# Nanobody mutations at a strand-and-loop surface of RsmD

A binder at this site had to satisfy two kinds of chemistry at once: greasy side chains on the target's strands, and neighbouring loops lined with backbone polar groups, hydroxyls and a carboxylate. The target was the 16S rRNA (guanine(966)-N(2))-methyltransferase RsmD from a marine metagenome, and the binder was a nanobody of 112 residues. All structures and binding effects here were computed, and no design was made or measured.

Target sequence: MGAIGQDLIGAHVLDLFAGSGALGLEALSRGASSVVFVERSRRALATLRANVQLLDAESRVTVIANDATSFAKSLTSGAYDLALADPPYGRGLASYLIEIFRKSEFASQLWVEHPRTDLMPEFPGLRQRKYGHTVISIVEANP

Starting nanobody: EVQLVESGGGLVQAGGSLRLSCVASGIISRRDQMAWYRQPPGNERDWVATIDDTTSKYADSVKGRFTVSRDNAKNTLYLQMNSLEPEDTATYYCWDIRRAIWGQGTLVTVSS

Here is the predicted structure of the unmutated complex.
């Protein structure tokens, strides 16, 4: 997440698999103009909404109660400037989200956090940053 | 502020057709992504179709039966629904993706 800073000023951000909102709220702290959070768990949604309120971020945030991959499939090209995802481990969701992104390029960049043990597709546009047992896979939309 | 109002829902027999409309009460860029979602009774909202300036997409369950279109001069989004099945029974919502704005919904009931 170290490269989020200056690249996020004014950005419209999508946080898929939002959970408590950690990724999307960090994006706001780094200058994002808005974040749309997608989360399906009632428990996680309650935590997310509470965190948004505690940070007085309601005017820049939208919370969507929906399945993250279903929401991503509904998008066409360029819907957001940056998409962030921290999917649950062990279900192949990181690689699946990357496949959805390769077809529709719904953001300028996709950043997906996943364990080192996940099998990822190999292609020239995939960049990775490794942090101990976790990896951030980064895919850019074609110009 | 943009508001979205859906209309055109109603009762229809299986095999029939309906056309839904969604009128925006504000300026919508013709490049904005707009979508239709539906909420079957007792279920979550499911994606139906999305349209932008050049592209339309459909959920697998409606491909070949539903067509999304828009009339930018009228700020109106349409959903043409053909070959309706009882499983299409739901409240249908218009959705502005980037603004994250929902309409009020219009109920479609398909009877056998």
């Amino acid at each position: 997440m170290g490269a989020i800073g200056q690249d996020l000023i004014g950005a419209h951000v999508l946080d898929l698999f939002a959970g408590s909102g950690a990724l999307g709220l960090e994006a706001l702290s780094r200058g994002a103009s808005s974040v749309v959070f997608v989360e399906r768990s009632r428990r996680a949604l309650a935590t997310l909404r509470a965190n948004v309120q505690l940070l007085d971020a309601e005017s820049r945030v939208t919370v969507i109660a929906n399945d993250a991959t279903s929401f991503a499939k509904s998008l066409t090209s360029g819907a957001y400037d940056l998409a962030l995802a921290d999917p649950p481990y062990g279900r192949g969701l990181a690689s699946y989200l990357i496949e959805i992104f390769r077809k529709s390029e719904f953001a300028s960049q996709l950043w997906v956090e996943h364990p080192r043990t996940d099998l990822m597709p190999e292609f020239p546009g995939l960049r990775q940053r490794k942090y101990g047992h976790t990896v951030i896979s980064i895919v850019e939309a074609n110009p | 502020e943009v508001q979205l109002v859906e209309s055109g829902g109603g009762l229809v027999q299986a095999g029939g057709s309906l056309r839904l409309s969604c009128v925006a009460s504000g300026i919508i860029s013709r490049r904005d992504q707009m979508a239709w979602y539906r909420q079957p009774p007792g279920n979550e909202r499911d994606w139906v179709a999305t349209i932008d300036d050049t592209t339309s997409k459909y959920a697998d369950s409606v491909k070949g039966r539903f067509t999304v279109s828009r009339d930018n001069a009228k700020n109106t989004l349409y959903l043409q629904m053909n070959s309706l099945e009882p499983e299409d029974t739901a409240t249908y919502y218009c959705w502005d993706i980037r603004r994250a704005i929902w309409g009020q919904g219009t109920l479609v009931t398909v009877s056998s």

Residues are numbered sequentially along each chain, not by an antibody scheme. Every mutation was in the nanobody, and each design was built from and compared with the best design so far.

## D52E + T55S

In CDR2, Asp52 hydrogen-bonded to the target's Thr76, and Thr55 rested against the same loop residue. Lengthening the acid and removing the threonine methyl was predicted to be severely damaging. No reliable binding mode emerged. The fit around Thr76 may have been tight, though neither mutation was tried alone.

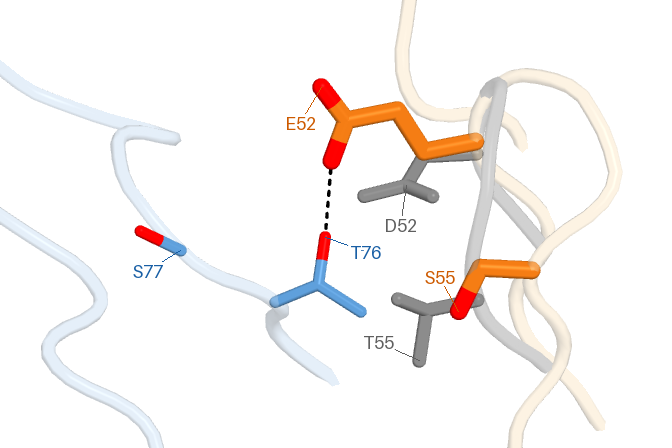
D52E + T55S near target Thr76 and Ser77, with old side chains gray, new ones orange and target residues blue. The close-ups each come from a single predicted structure, whose polar contacts are dashed; a bond that most other predictions lack is treated as absent in the text.

## R98S + A100L

In CDR3, Arg98 lay against the target's His12 and formed a salt bridge with its Asp81, while Ala100 touched target Thr62. The pair underperformed badly in silico, and its placement was uncertain. Losing the charge, adding bulk at position 100, or both could have been responsible.

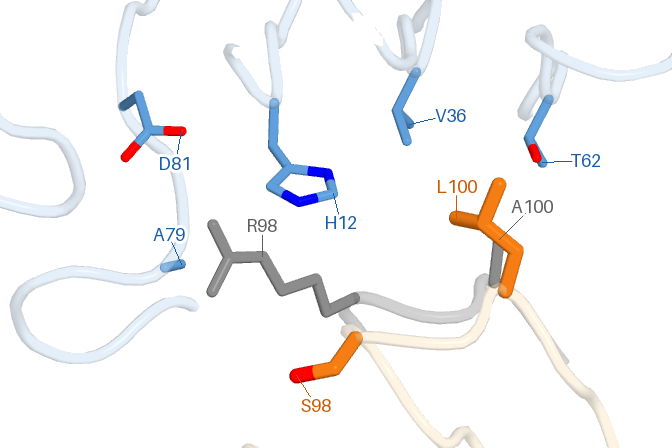
R98S + A100L laid onto the earlier design's pose, with target His12, Thr62 and Asp81.

## R98P

Proline alone replaced Arg98, the partner of target His12 and Asp81. The mutation was predicted to be damaging. Pro98 made no persistent contact with the target, probably because its short, uncharged ring could not reach where the arginine had.

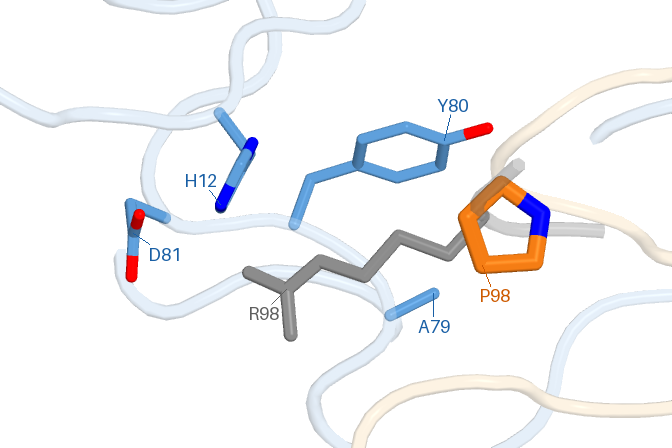
R98P beside target His12 and Asp81.

## T50W + R98H

Thr50 in CDR2 hydrogen-bonded to the backbone of target Ser74, and Arg98 held the salt bridge. In silico, this design underperformed by a wide margin. It could not be positioned with confidence. Tryptophan may have crowded the hydroxyl's site, and histidine, usually neutral, would be a weak substitute for arginine.

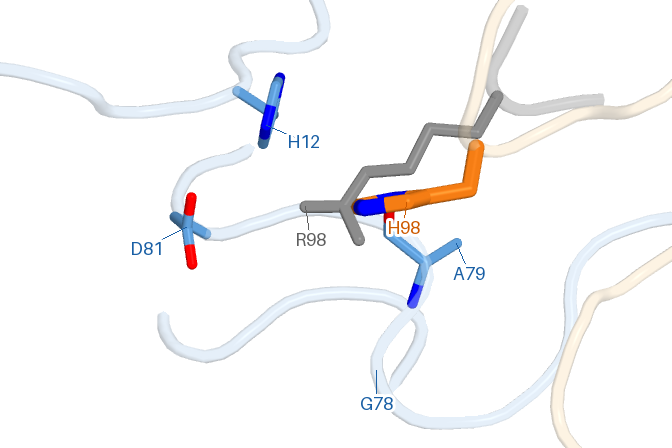
R98H near target His12, Ala79 and Asp81.

## I97F + R98H

Ile97 in CDR3 nestled against target Leu75 and Tyr80, next to Arg98 and its link to Asp81. Heavy damage was predicted for the double mutation. The complex was too uncertain to interpret, and the aromatic ring's effect could not be separated from the loss of arginine.

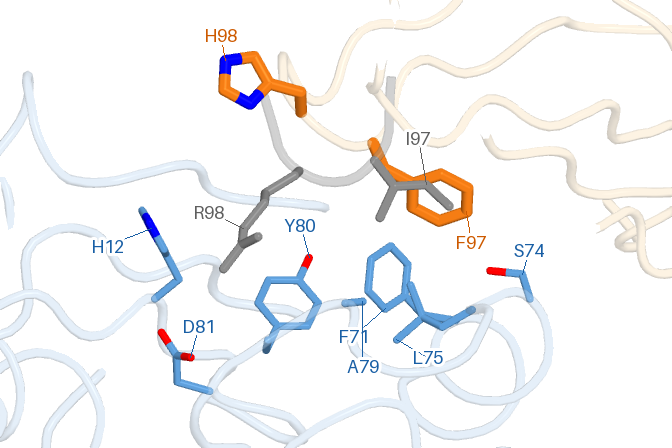
I97F + R98H with target Leu75, Tyr80, His12 and Asp81.

## R98N

A neutral amide took the place of Arg98 and its contacts with target His12 and Asp81. The design underperformed in silico. Asn98 hydrogen-bonded to the backbone of target Ala79, which apparently did not repay the lost packing and salt bridge.

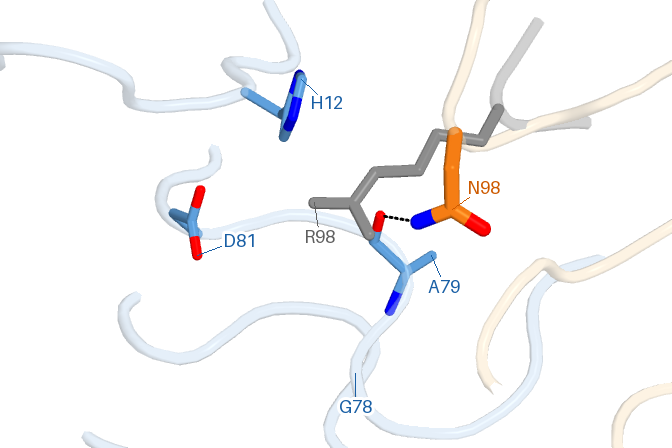
R98N near target Ala79 and Asp81.

## Q33M

Gln33 in CDR1 hydrogen-bonded to the backbone of target Thr76 and Ser77 and to the Thr76 side chain, and it leaned on Thr76 and Ala79. Methionine was predicted to be damaging here. No dependable pose was found, plausibly because methionine offered similar length without the amide's hydrogen bonds.

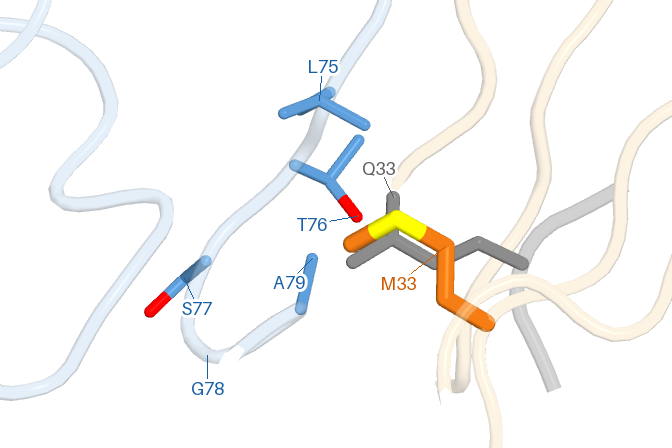
Q33M at the target loop from Leu75 to Ala79.

## K57T

Lys57 in CDR2 hydrogen-bonded to the backbone of target Lys73 and Leu75, around the end of a helix, and lay against Thr76. Threonine underperformed sharply in silico. The binding mode became uncertain. A long, positive side chain suits exposed carbonyls at a helix end, and threonine probably fell short of them.

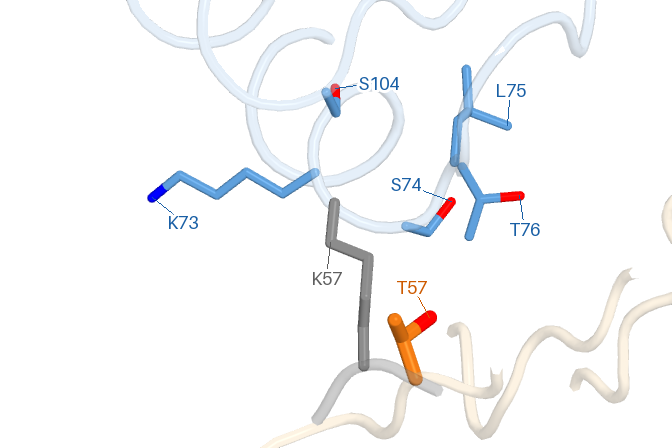
K57T near target Lys73, Leu75 and Thr76.

## T55I + A100G

Thr55 touched target Thr76, and Ala100 touched target Thr62. Together the mutations were predicted to be advantageous, and this became the best design so far. Ile55 kept the Thr76 contact with a more hydrophobic side chain, while Gly100 made a backbone hydrogen bond to Thr62. Removing the methyl may have let CDR3 approach the strand, but either mutation could have supplied the gain.

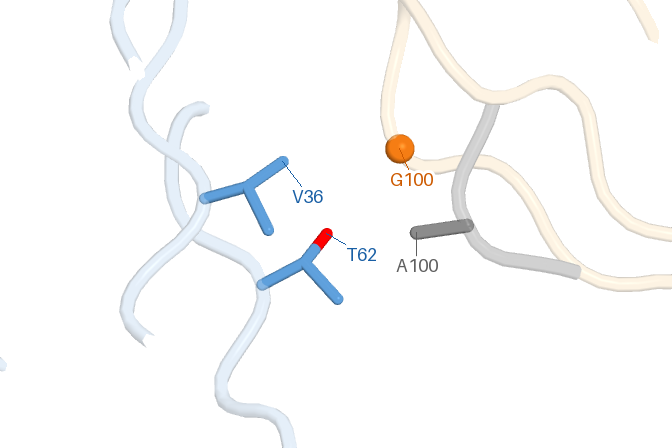
A100G beside target Val36 and Thr62.

## M34L + Y58D

Neither Met34 in CDR1 nor Tyr58 in CDR2 had a lasting contact with the target. These mutations were predicted to be tolerated, with essentially no change, and were not carried forward. The new residues also stayed clear of the target, which likely explained the indifference.

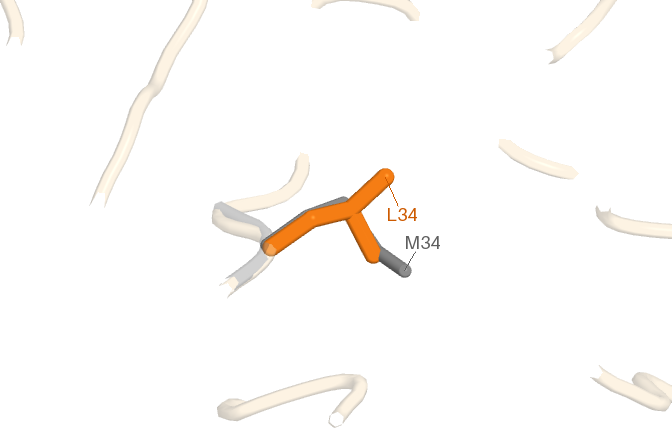
M34L, with no target residue close enough to draw.

## R98M + G100A

Arg98 now hydrogen-bonded to the backbone of target Gly78 and Ala79 as well as engaging His12 and Asp81, and Gly100 bonded to Thr62. The predicted damage from this pair was large. Met98 only grazed the target, and Ala100 reverted to simple packing on Thr62. The nanobody also lost Ile97's backbone bond to Tyr80 and Trp102's contact with Ile64, suggesting that CDR3 had loosened as a whole.

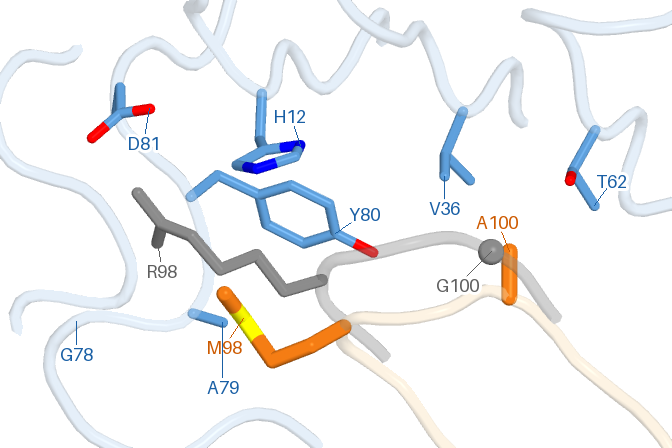
R98M + G100A with target His12, Thr62 and Asp81.

## T50N + R98S

Thr50 bonded to the backbone of target Ser74, while Arg98 engaged His12, Gly78, Ala79 and Asp81. This combination underperformed greatly in silico. Asn50 preserved the Ser74 bond, but Ser98 made only a backbone bond to His12. The nanobody shifted, separating Gln33 from Ser77 and Ala79 and breaking Ile97's bond to Tyr80. Arginine loss was the likelier cause, though it was not isolated here.

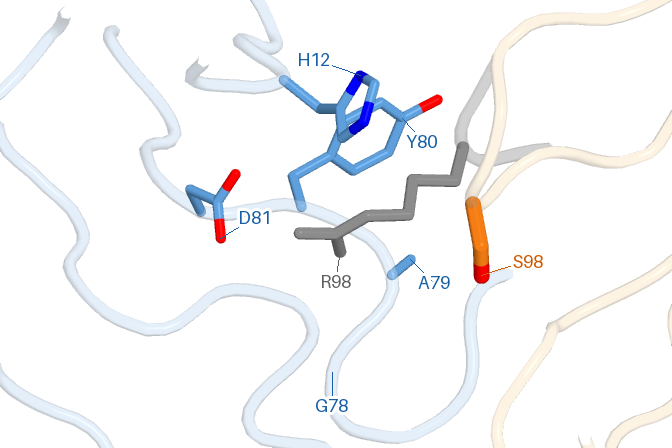
R98S near target His12, Ala79 and Asp81.

## G100P

Gly100 hydrogen-bonded to target Thr62 through its backbone. Proline outperformed it in silico, giving a new best design so far. That bond disappeared, and Pro100 instead lay against target Ser59, Arg60 and Val61. On the nanobody, Glu44 gained contact with target Ala65, Arg98 gained a backbone bond to Ser34, and Ile97 traded Leu75 for Ala79. The new packing or a stiffer loop may have outweighed the lost bond.

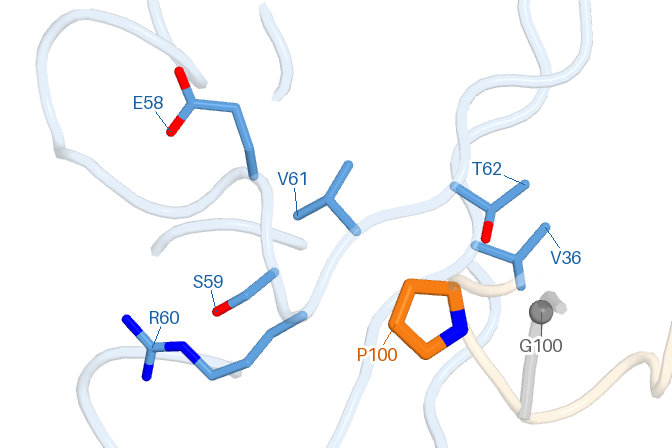
G100P beside target Ser59, Arg60, Val61 and Thr62.

## I97P + P100G

Ile97 touched target Ala79 and Tyr80 and made a backbone bond to Tyr80, while Pro100 covered Ser59 to Val61. Moving the proline was predicted to be advantageous, and this became the best design so far. Pro97 rested on Leu75 and kept the Tyr80 bond, and Gly100 recovered its bond to Thr62. Arg98 gained a backbone bond to His12 and packing on Ala79, although its Gly78 bond went, as did Glu44's contact with Ala65 and Lys57's packing on Leu75.

Only Pro97 distinguished this sequence from the earlier T55I + A100G design, so it deserved the credit over that one. Its ring may have held CDR3 in a suitable shape.

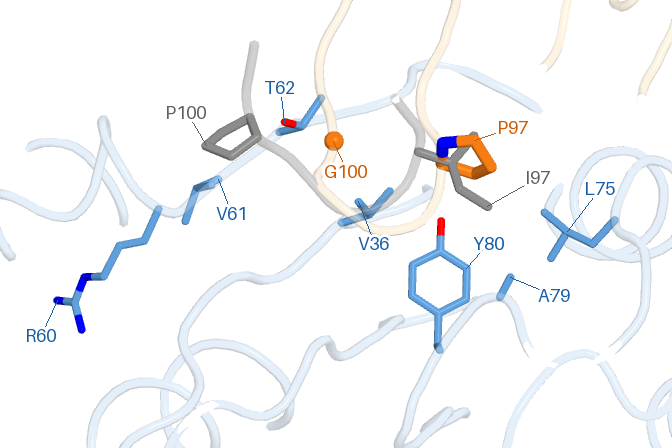
I97P + P100G with target Thr62, Leu75 and Tyr80.

## Q33T

Gln33 still bonded to target Thr76 and Ser77 and touched Ala79. Threonine was predicted to be strongly damaging. It retained a bond to the Thr76 side chain and the Ala79 contact but lost both bonds to the target backbone, probably for lack of reach.

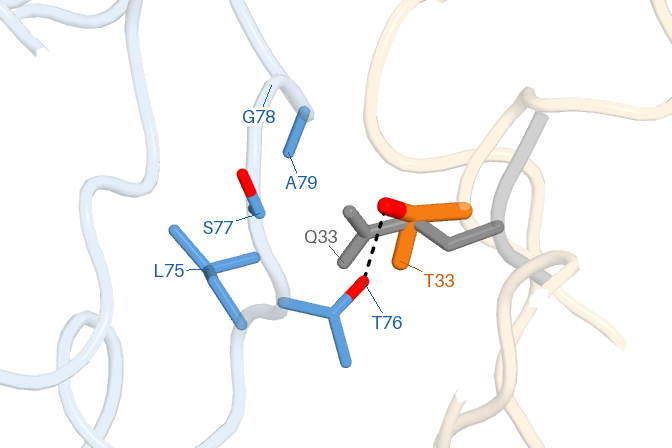
Q33T near target Thr76, Ser77 and Ala79.

## R98K

Arg98 engaged target His12, Ser34, Ala79 and Asp81. Lysine kept the positive charge but underperformed in silico. Only the packing and backbone bond with His12 survived, suggesting that the site needed arginine's reach and forked guanidinium group as well as its charge.

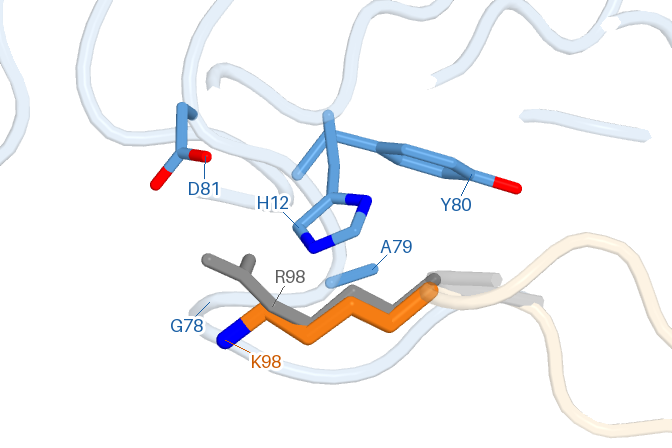
R98K with target His12, Ala79 and Asp81.

## What the target wanted

The best design overall came from the I97P + P100G step and carried T55I + I97P + A100G relative to the start, which it far outperformed in silico.

Final nanobody: EVQLVESGGGLVQAGGSLRLSCVASGIISRRDQMAWYRQPPGNERDWVATIDDTISKYADSVKGRFTVSRDNAKNTLYLQMNSLEPEDTATYYCWDPRRGIWGQGTLVTVSS

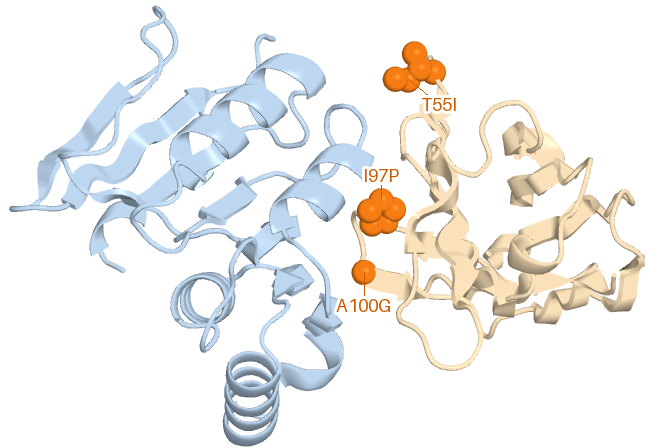
The final complex, with the target pale blue, the nanobody pale orange and side chains that differ from the start as orange spheres.

The predictions favored long polar side chains for the target's loops: Gln33 for the Thr76 and Ser77 backbone, Lys57 for the Lys73 and Leu75 backbone, and Arg98 for Ala79 and Asp81. Around target Ser74 and Thr76, the modelled interface used hydrogen bonds from Tyr37, Thr50 and Asp52, with packing from Trp47 and Ile55.

Trp95 covered the target's Val36, Thr62, Ile64 and Phe71, and Trp102 joined it at Ile64, although neither tryptophan was varied. In CDR3, the predictions preferred proline at 97 with glycine at 100, and proline at 100 also helped alongside Ile97.

The changes to avoid were shortening Gln33 or Lys57, removing the Gln33 amide, and replacing Arg98. Every design without that arginine was predicted to bind less well, even the one that kept its charge.